Interviewer: The problem is chemical: how does a nanobody grip strands and loops where greasy side chains sit among charged ones and exposed backbone? The target is an Ig-like domain-containing protein from Nocardia, possibly just one domain of it.

Target sequence: MRIGYIASACLLLAATSVGQALCSGSAAAATPSNCTSSLVGRGAMAYCADSNGGSYRATAICVSFDGTQQIPRSAPNWVYDGSSLVTCPEFTVETTAGIETRDY

Starting nanobody: QVQLVESGGGLVRTGGSLRLSCAASGSISSMNIMKWYRQAPGLQREWIATIFINGFTAYASSVEGRFTGSRENEETVYLYLNNLEPEDTAVYYCEVLLVDLDEYYWGQGTQVTVSS

This is the structural model for those sequences.
Amino acid sequence: MRIGYIASACLLLAATSVGQALCSGSAAAATPSNCTSSLVGRGAMAYCADSNGGSYRATAICVSFDGTQQIPRSAPNWVYDGSSLVTCPEFTVETTAGIETRDY
Amino acid sequence: QVQLVESGGGLVRTGGSLRLSCAASGSISSMNIMKWYRQAPGLQREWIATIFINGFTAYASSVEGRFTGSRENEETVYLYLNNLEPEDTAVYYCEVLLVDLDEYYWGQGTQVTVSS
């Protein structure tokens, strides 16, 4: 038996009631929107004005000083609001800022 | 302690070409990385290219194939702008990172205007 309906806050009633329904809804989470990213310091920052129940994190492409190695980095934590920051490791330089998003 | 001067901007028609220069003076070291950015009115500054210590150059996808960066020496890099489009109109800036000192310096920019 599943529970998870939108709009019906709830139900599941007892004994044979079912209202079968049974429903309880929850709004589905969605991908964050109104997102921006930029290079900041030795890394990158990401921000989404609307998380929509999802989460996001900053990414950067970090490149060795001689240009021969590209090292993608993502912020270690996903956030639901506020800024996300990622830092490039020593002996690399930041070149591209980005954002990863997800609907949870 | 380091000053950067961009030059070579100007007005060109669509399809035209320009060469931008970024020249450093002062206490520059050979361990430096130079980057090119641009900023059109009302937009965020956009990274365009990074010219590494050994002259290898990485490009943003928006300009790859049309722009070429090169390093003349420790103090001077160029950005060759080819097949220019009106969307390339912006102030172009260079930045230098002195990797041994972890110091960043910026130039004042040079205007590129592409007319149709």

Designer: All structures and binding effects here come from prediction, not measurement. Numbering is sequential along each chain, and swaps are always in the binder. Each candidate is compared with the template, the best design so far.

Interviewer: Assess whether L97Y+V99L+Y104F, all in CDR3, damages binding.

Designer: It does; predicted binding suffers. In the template, binder L97 and V99 rest on target V93 and F65, while Y104 hydrogen-bonds to target R42 and E94. Phenylalanine lacks that hydroxyl, and the larger neighbours may crowd the site, but no reliable pose emerges to check.

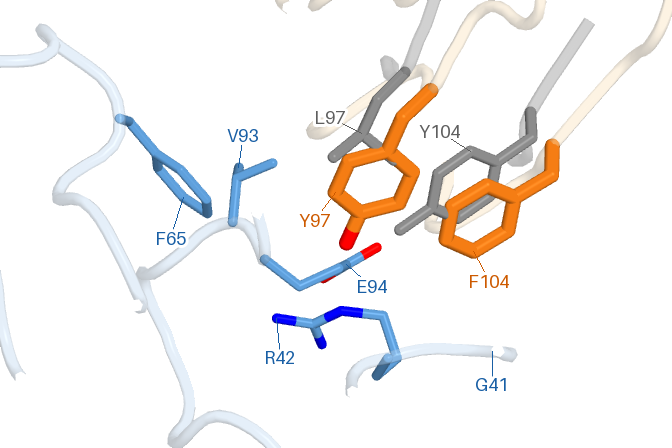
Y104F and L97Y near target R42, F65, V93 and E94, with old side chains gray, new ones orange and target residues blue. Throughout, dashed lines are the polar contacts of just the one model drawn; only those that persist from model to model count as bonds in the text.

Interviewer: What does K35E+T50L+Y104D do to binding?

Designer: It weakens predicted binding greatly, leaving the pose uncertain. Binder K35, in CDR1, had a salt bridge and a backbone hydrogen bond with target E94. Two acids introduced near that glutamate probably repel it. Binder T50 only grazed target T95.

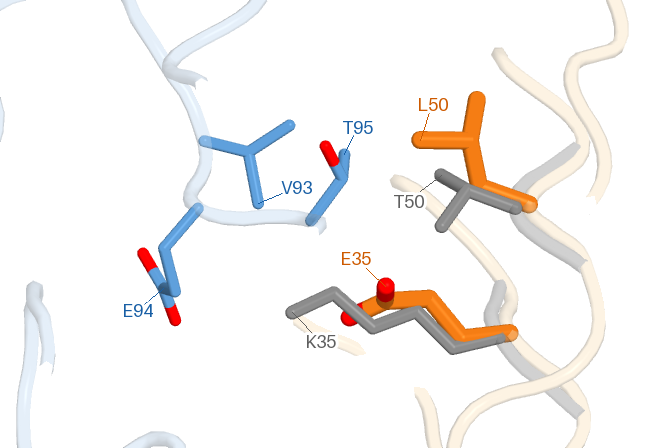
K35E and T50L, laid onto the earlier pose, near target V93, E94 and T95.

Interviewer: Would the F56R variant bind less well than the template?

Designer: No, it is predicted to bind better. In CDR2, phenylalanine simply lay against target G67. Arginine keeps that contact, reaches target T68 and hydrogen-bonds to the G67 backbone, suggesting that this exposed loop suits a long donor. This becomes the template.

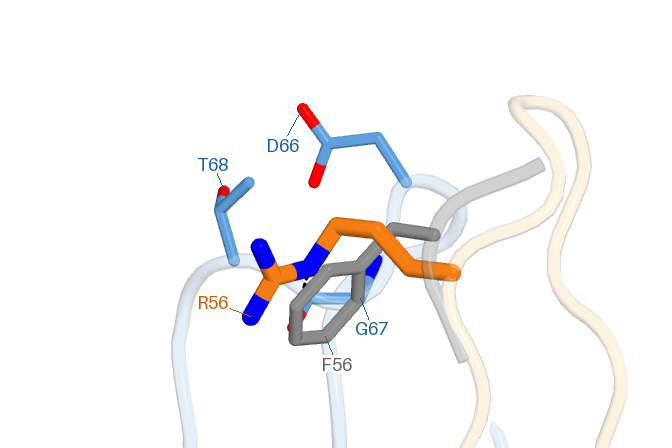
F56R beside target D66, G67 and T68.

Interviewer: Briefly: I53F+R56Q+L97E and binding?

Designer: Severely impaired, in a prediction with no dependable pose. Binder I53 paired backbone to backbone with target F65, which a bulky ring might disturb. Glutamine shortens position 56, and glutamate brings charge near the greasy target V93.

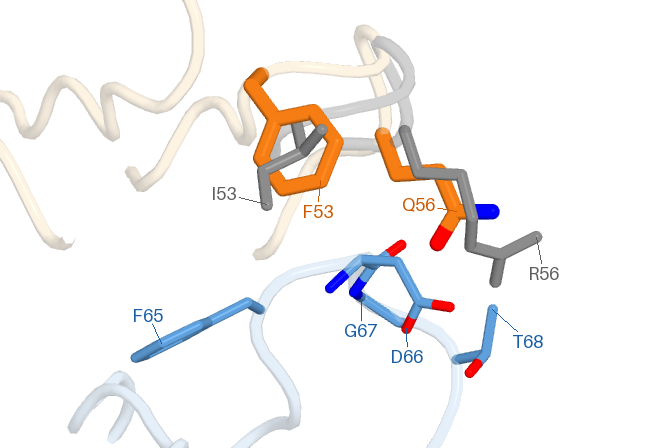
R56Q and I53F near target F65, D66, G67 and T68.

Interviewer: What is the net effect of I33M+F52L+Y104L?

Designer: A large predicted loss, with no trustworthy pose. Binder F52 spanned target V63, F65, D66, G67 and V93; I33 touched target F65 and V93, and Y104 target R42. The replacements remain hydrophobic, so shape probably matters too.

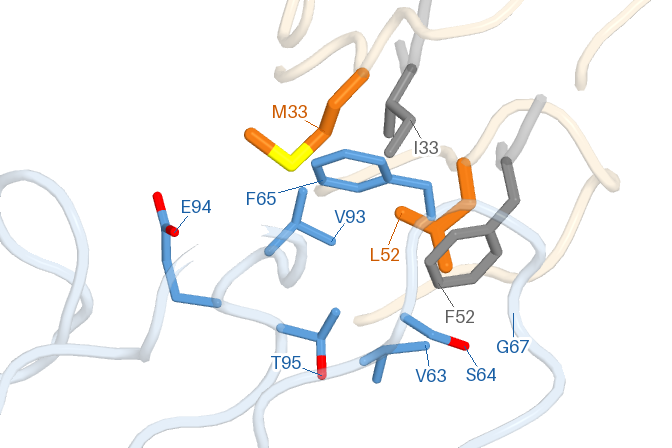
F52L and I33M near target V63, F65, G67 and V93.

Interviewer: Assess whether N54L+R56W+Y104R damages binding.

Designer: It doesn't; predicted binding is about level. Binder positions 54 and 56 lose their hydrogen bonds to the backbone of target D66 and G67, though tryptophan still covers G67 and T68. Binder R104 trades contact with target R42 for a salt bridge to E94, perhaps compensating. The template stays.

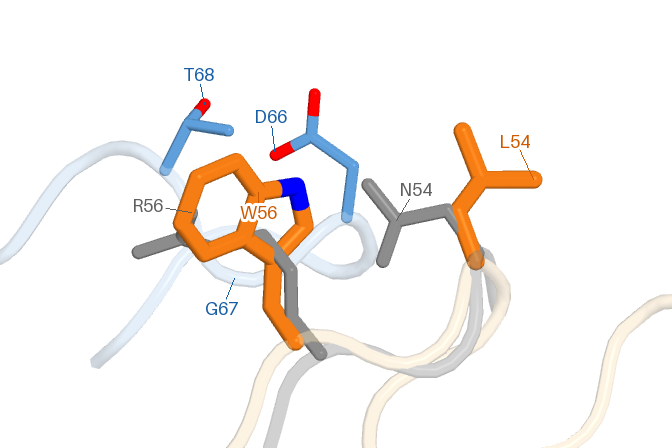
R56W and N54L beside target D66, G67 and T68.

Interviewer: What does N54F+L97F+D102Y do to binding?

Designer: It strengthens predicted binding. Binder F54 lies against target D66 without asparagine's hydrogen bond, and F97 reaches target F65. Position 102 gives up its salt bridge to target R42, but tyrosine nestles against R42 and F65 and hydrogen-bonds to the F91 backbone. Broader ring contact plausibly outweighs the polar losses. All three are carried forward, with credit unassigned.

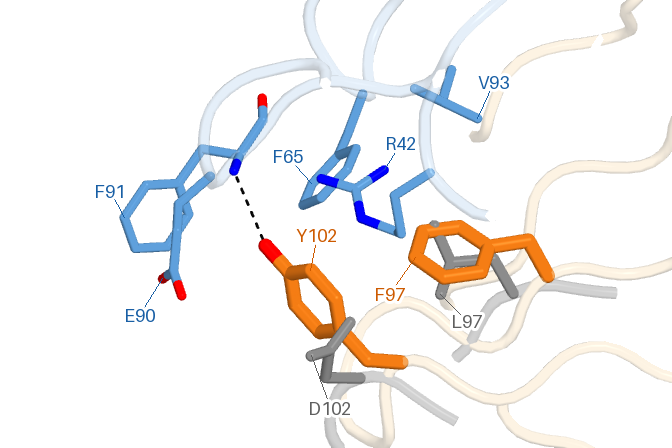
D102Y and L97F near target R42, F65, F91 and V93.

Interviewer: Would M34R+F52Y+A58S bind less well than that template?

Designer: No, better, by prediction. Binder Y52 keeps the ring's contacts and adds a hydrogen bond to target T95. Binder S58 just brushes T95, and R34 makes no lasting contact. Binder F97 and Y104 also settle against target V93 and E94, respectively. The hydroxyl is a plausible cause but isn't tested alone. The template takes all three.

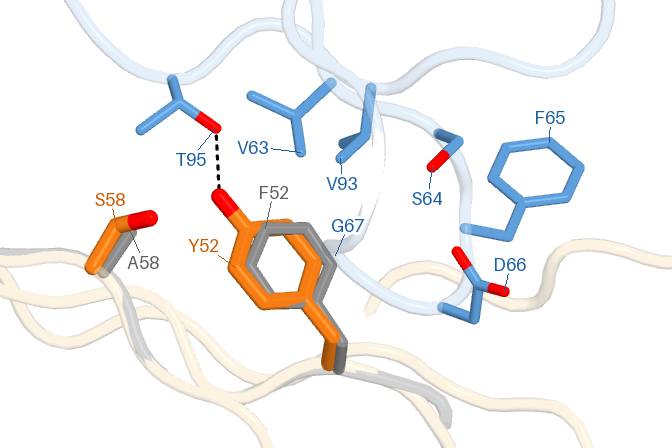
F52Y and A58S near target V63, F65, V93 and T95.

Interviewer: Briefly: I53Y+F54R+Y102F and binding?

Designer: Predicted binding falls sharply. Binder position 53 loses its backbone pairing with target F65, and R54 hardly reaches target D66 despite their opposite charges. Without a hydroxyl, binder F102 loses the bond to target F91. Both hydrogen bonds may matter.

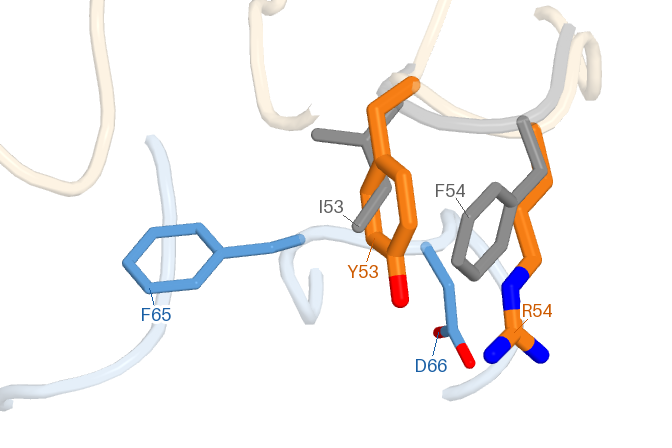
I53Y and F54R beside target F65 and D66.

Interviewer: What is the net effect of Y52A alone?

Designer: A heavy predicted loss. Alanine keeps none of the ring's contacts, the pose shifts, and binder I33 and I53 lose their packing and backbone bond, respectively, with target F65. New contacts from framework W47 don't compensate. The ring appears to anchor its neighbours.

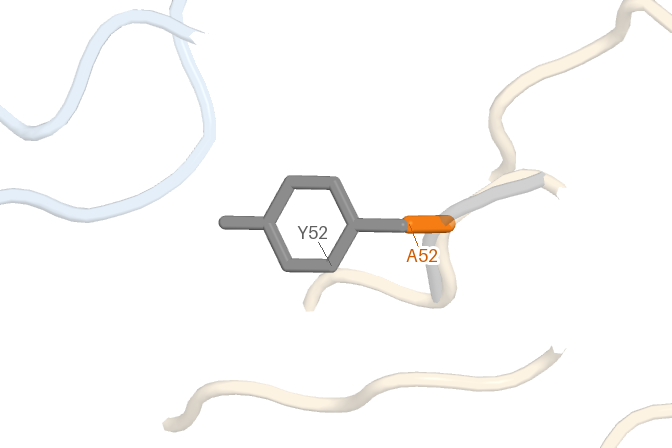
Y52A, with the old binder laid onto the new pose and no target residue close enough to draw.

Interviewer: Assess whether Y52D+V99G+Y102M damages binding.

Designer: It does; predicted binding suffers badly, and the pose moves. Binder D52 has no stable contact, G99 nearly loses target F65, and M102 touches F65 instead of holding target R42 and F91. Losing the ring at 52 could be enough by itself.

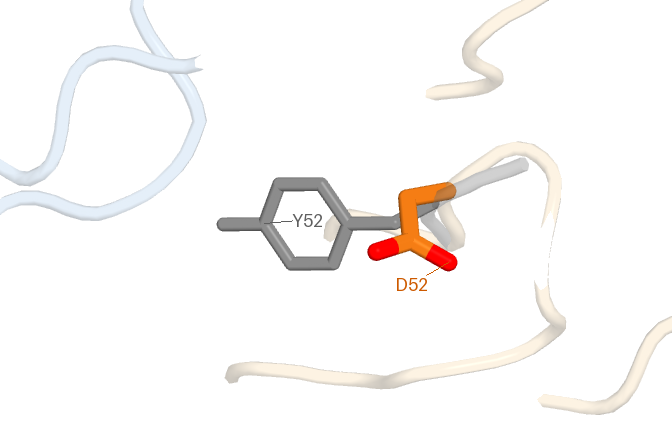
Y52D, with the old binder laid onto the new pose and no target residue close enough to draw.

Interviewer: What does I33A+K35Q+Y104L do to binding?

Designer: It greatly weakens predicted binding, and no convincing pose results. Alanine offers less surface to target F65 and V93. Glutamine cannot make lysine's salt bridge to target E94, nor leucine tyrosine's hydrogen bond, so that acid is probably left poorly partnered.

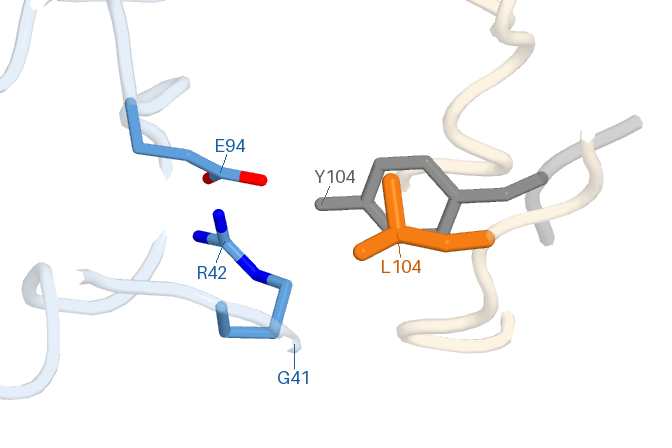
Y104L near target G41, R42 and E94.

Interviewer: Would I33M+Y52S+R56N bind less well than the template?

Designer: Yes, far less well in the prediction, with the pose unresolved. Serine removes the central ring, asparagine may fall short of target G67, and methionine changes the shape facing target F65 and V93.

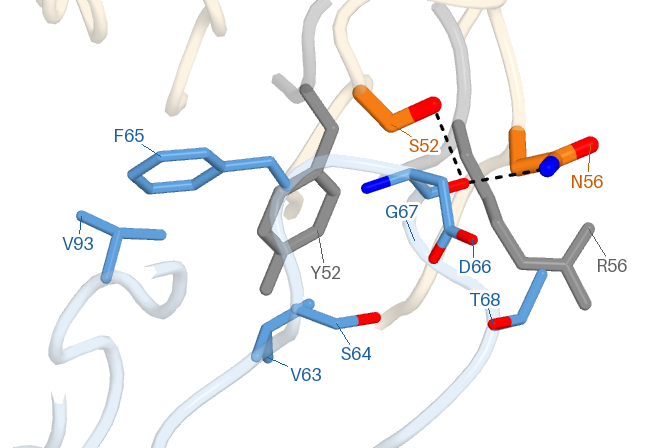
Y52S and R56N near target V63, F65, G67 and T68.

Interviewer: Briefly: Y52S alone and binding?

Designer: Strongly impaired, as modelled. Serine makes no persistent contact, and binder I53 loses its backbone bond to target F65. Binder T50 and S58 gain hydrogen bonds to target T95 and T96, without rescue. A hydroxyl apparently needs the ring to carry it into place.

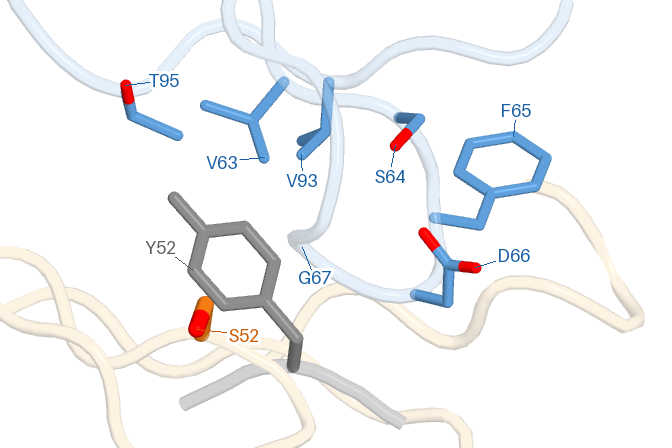
Y52S near target V63, F65, V93 and T95.

Interviewer: What is the net effect of I33L+T50L+I53D?

Designer: A large computed loss, without a credible pose. Both binder isoleucines leaned on target F65. Aspartate at 53 may be repelled by target D66, and leucine at 50 may crowd target T95, but the effects can't be separated.

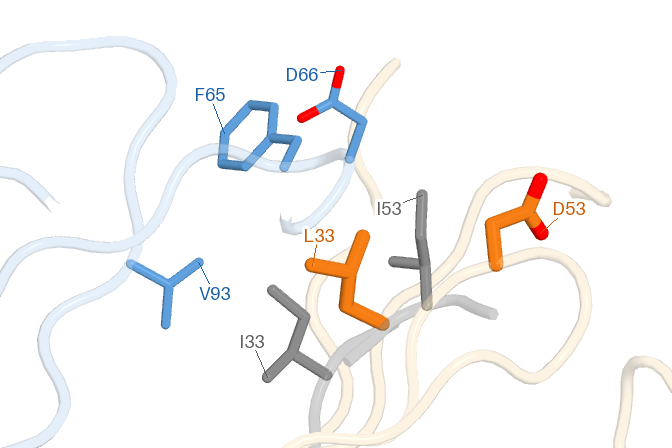
I33L and I53D near target F65, D66 and V93.

Interviewer: Assess whether Y52L+V99R+Y102N damages binding.

Designer: It does; predicted binding drops steeply. In a shifted pose, binder L52 touches only target T95. Binder R99 still meets target F65, but N102 skims target R42 and loses the F91 bond. Leucine seems a poor substitute for a flat ring.

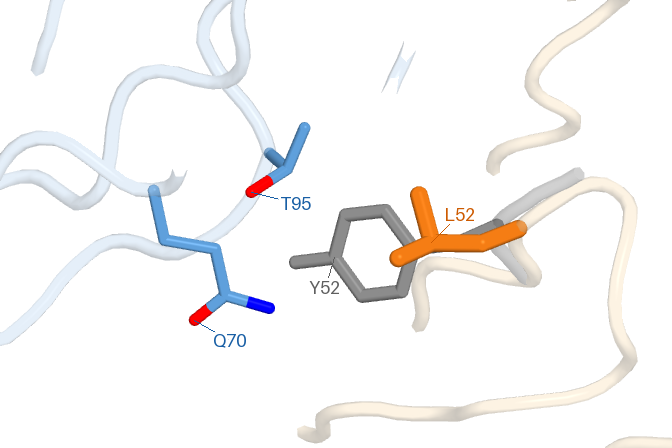
Y52L, with the old binder laid onto the new pose, near target Q70 and T95.

Interviewer: What does Y52F+F54T+R56Y do to binding?

Designer: It weakens predicted binding considerably. Binder F52 keeps most packing but loses target F65 and the T95 hydrogen bond. Binder Y56 loses target T68 and the G67 hydrogen bond, while T54 gains one to the target D66 backbone. Earlier templates tolerated rings like these, so the contacts don't fully explain so large a drop.

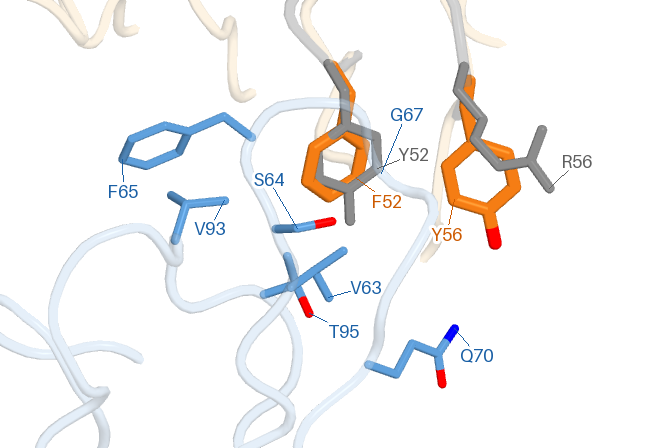
Y52F and R56Y near target V63, F65, G67 and T95.

Interviewer: Which design comes out best?

Designer: The template carrying M34R+F52Y+N54F+F56R+A58S+L97F+D102Y. It is predicted to bind far better than the start, with a confidently modelled interface.

Its sequence: QVQLVESGGGLVRTGGSLRLSCAASGSISSMNIRKWYRQAPGLQREWIATIYIFGRTSYASSVEGRFTGSRENEETVYLYLNNLEPEDTAVYYCEVFLVDLYEYYWGQGTQVTVSS

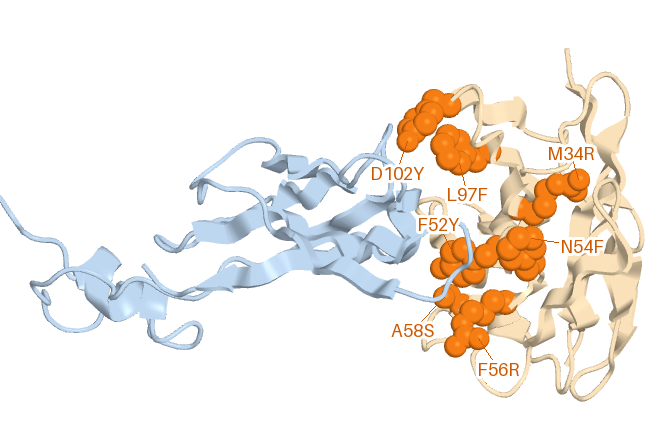
The whole final complex, target pale blue and binder pale orange, with side chains that differ from the start as orange spheres.

Interviewer: So what does this target want from a binder?

Designer: The predictions favor an aromatic ring at binder position 52, with tyrosine in the best design, spanning target V63, F65 and V93 and bonding to T95. Around it, hydrophobic binder I33, I53, F97 and V99 cover target F65, with I53 also pairing to its backbone. Binder F54 rests on target D66, and R56 bonds to the G67 backbone. Binder K35 and Y104 partner target E94, while Y102 lies against target R42 and bonds to F91.

Single swaps directly support only arginine at 56 and the ring at 52; the rest is inferred from combinations and contacts. The predictions argue for avoiding small side chains at 52 and, less certainly, leucine there, replacing I33 or I53, or adding acids near target E94, which already has binder E95 close by.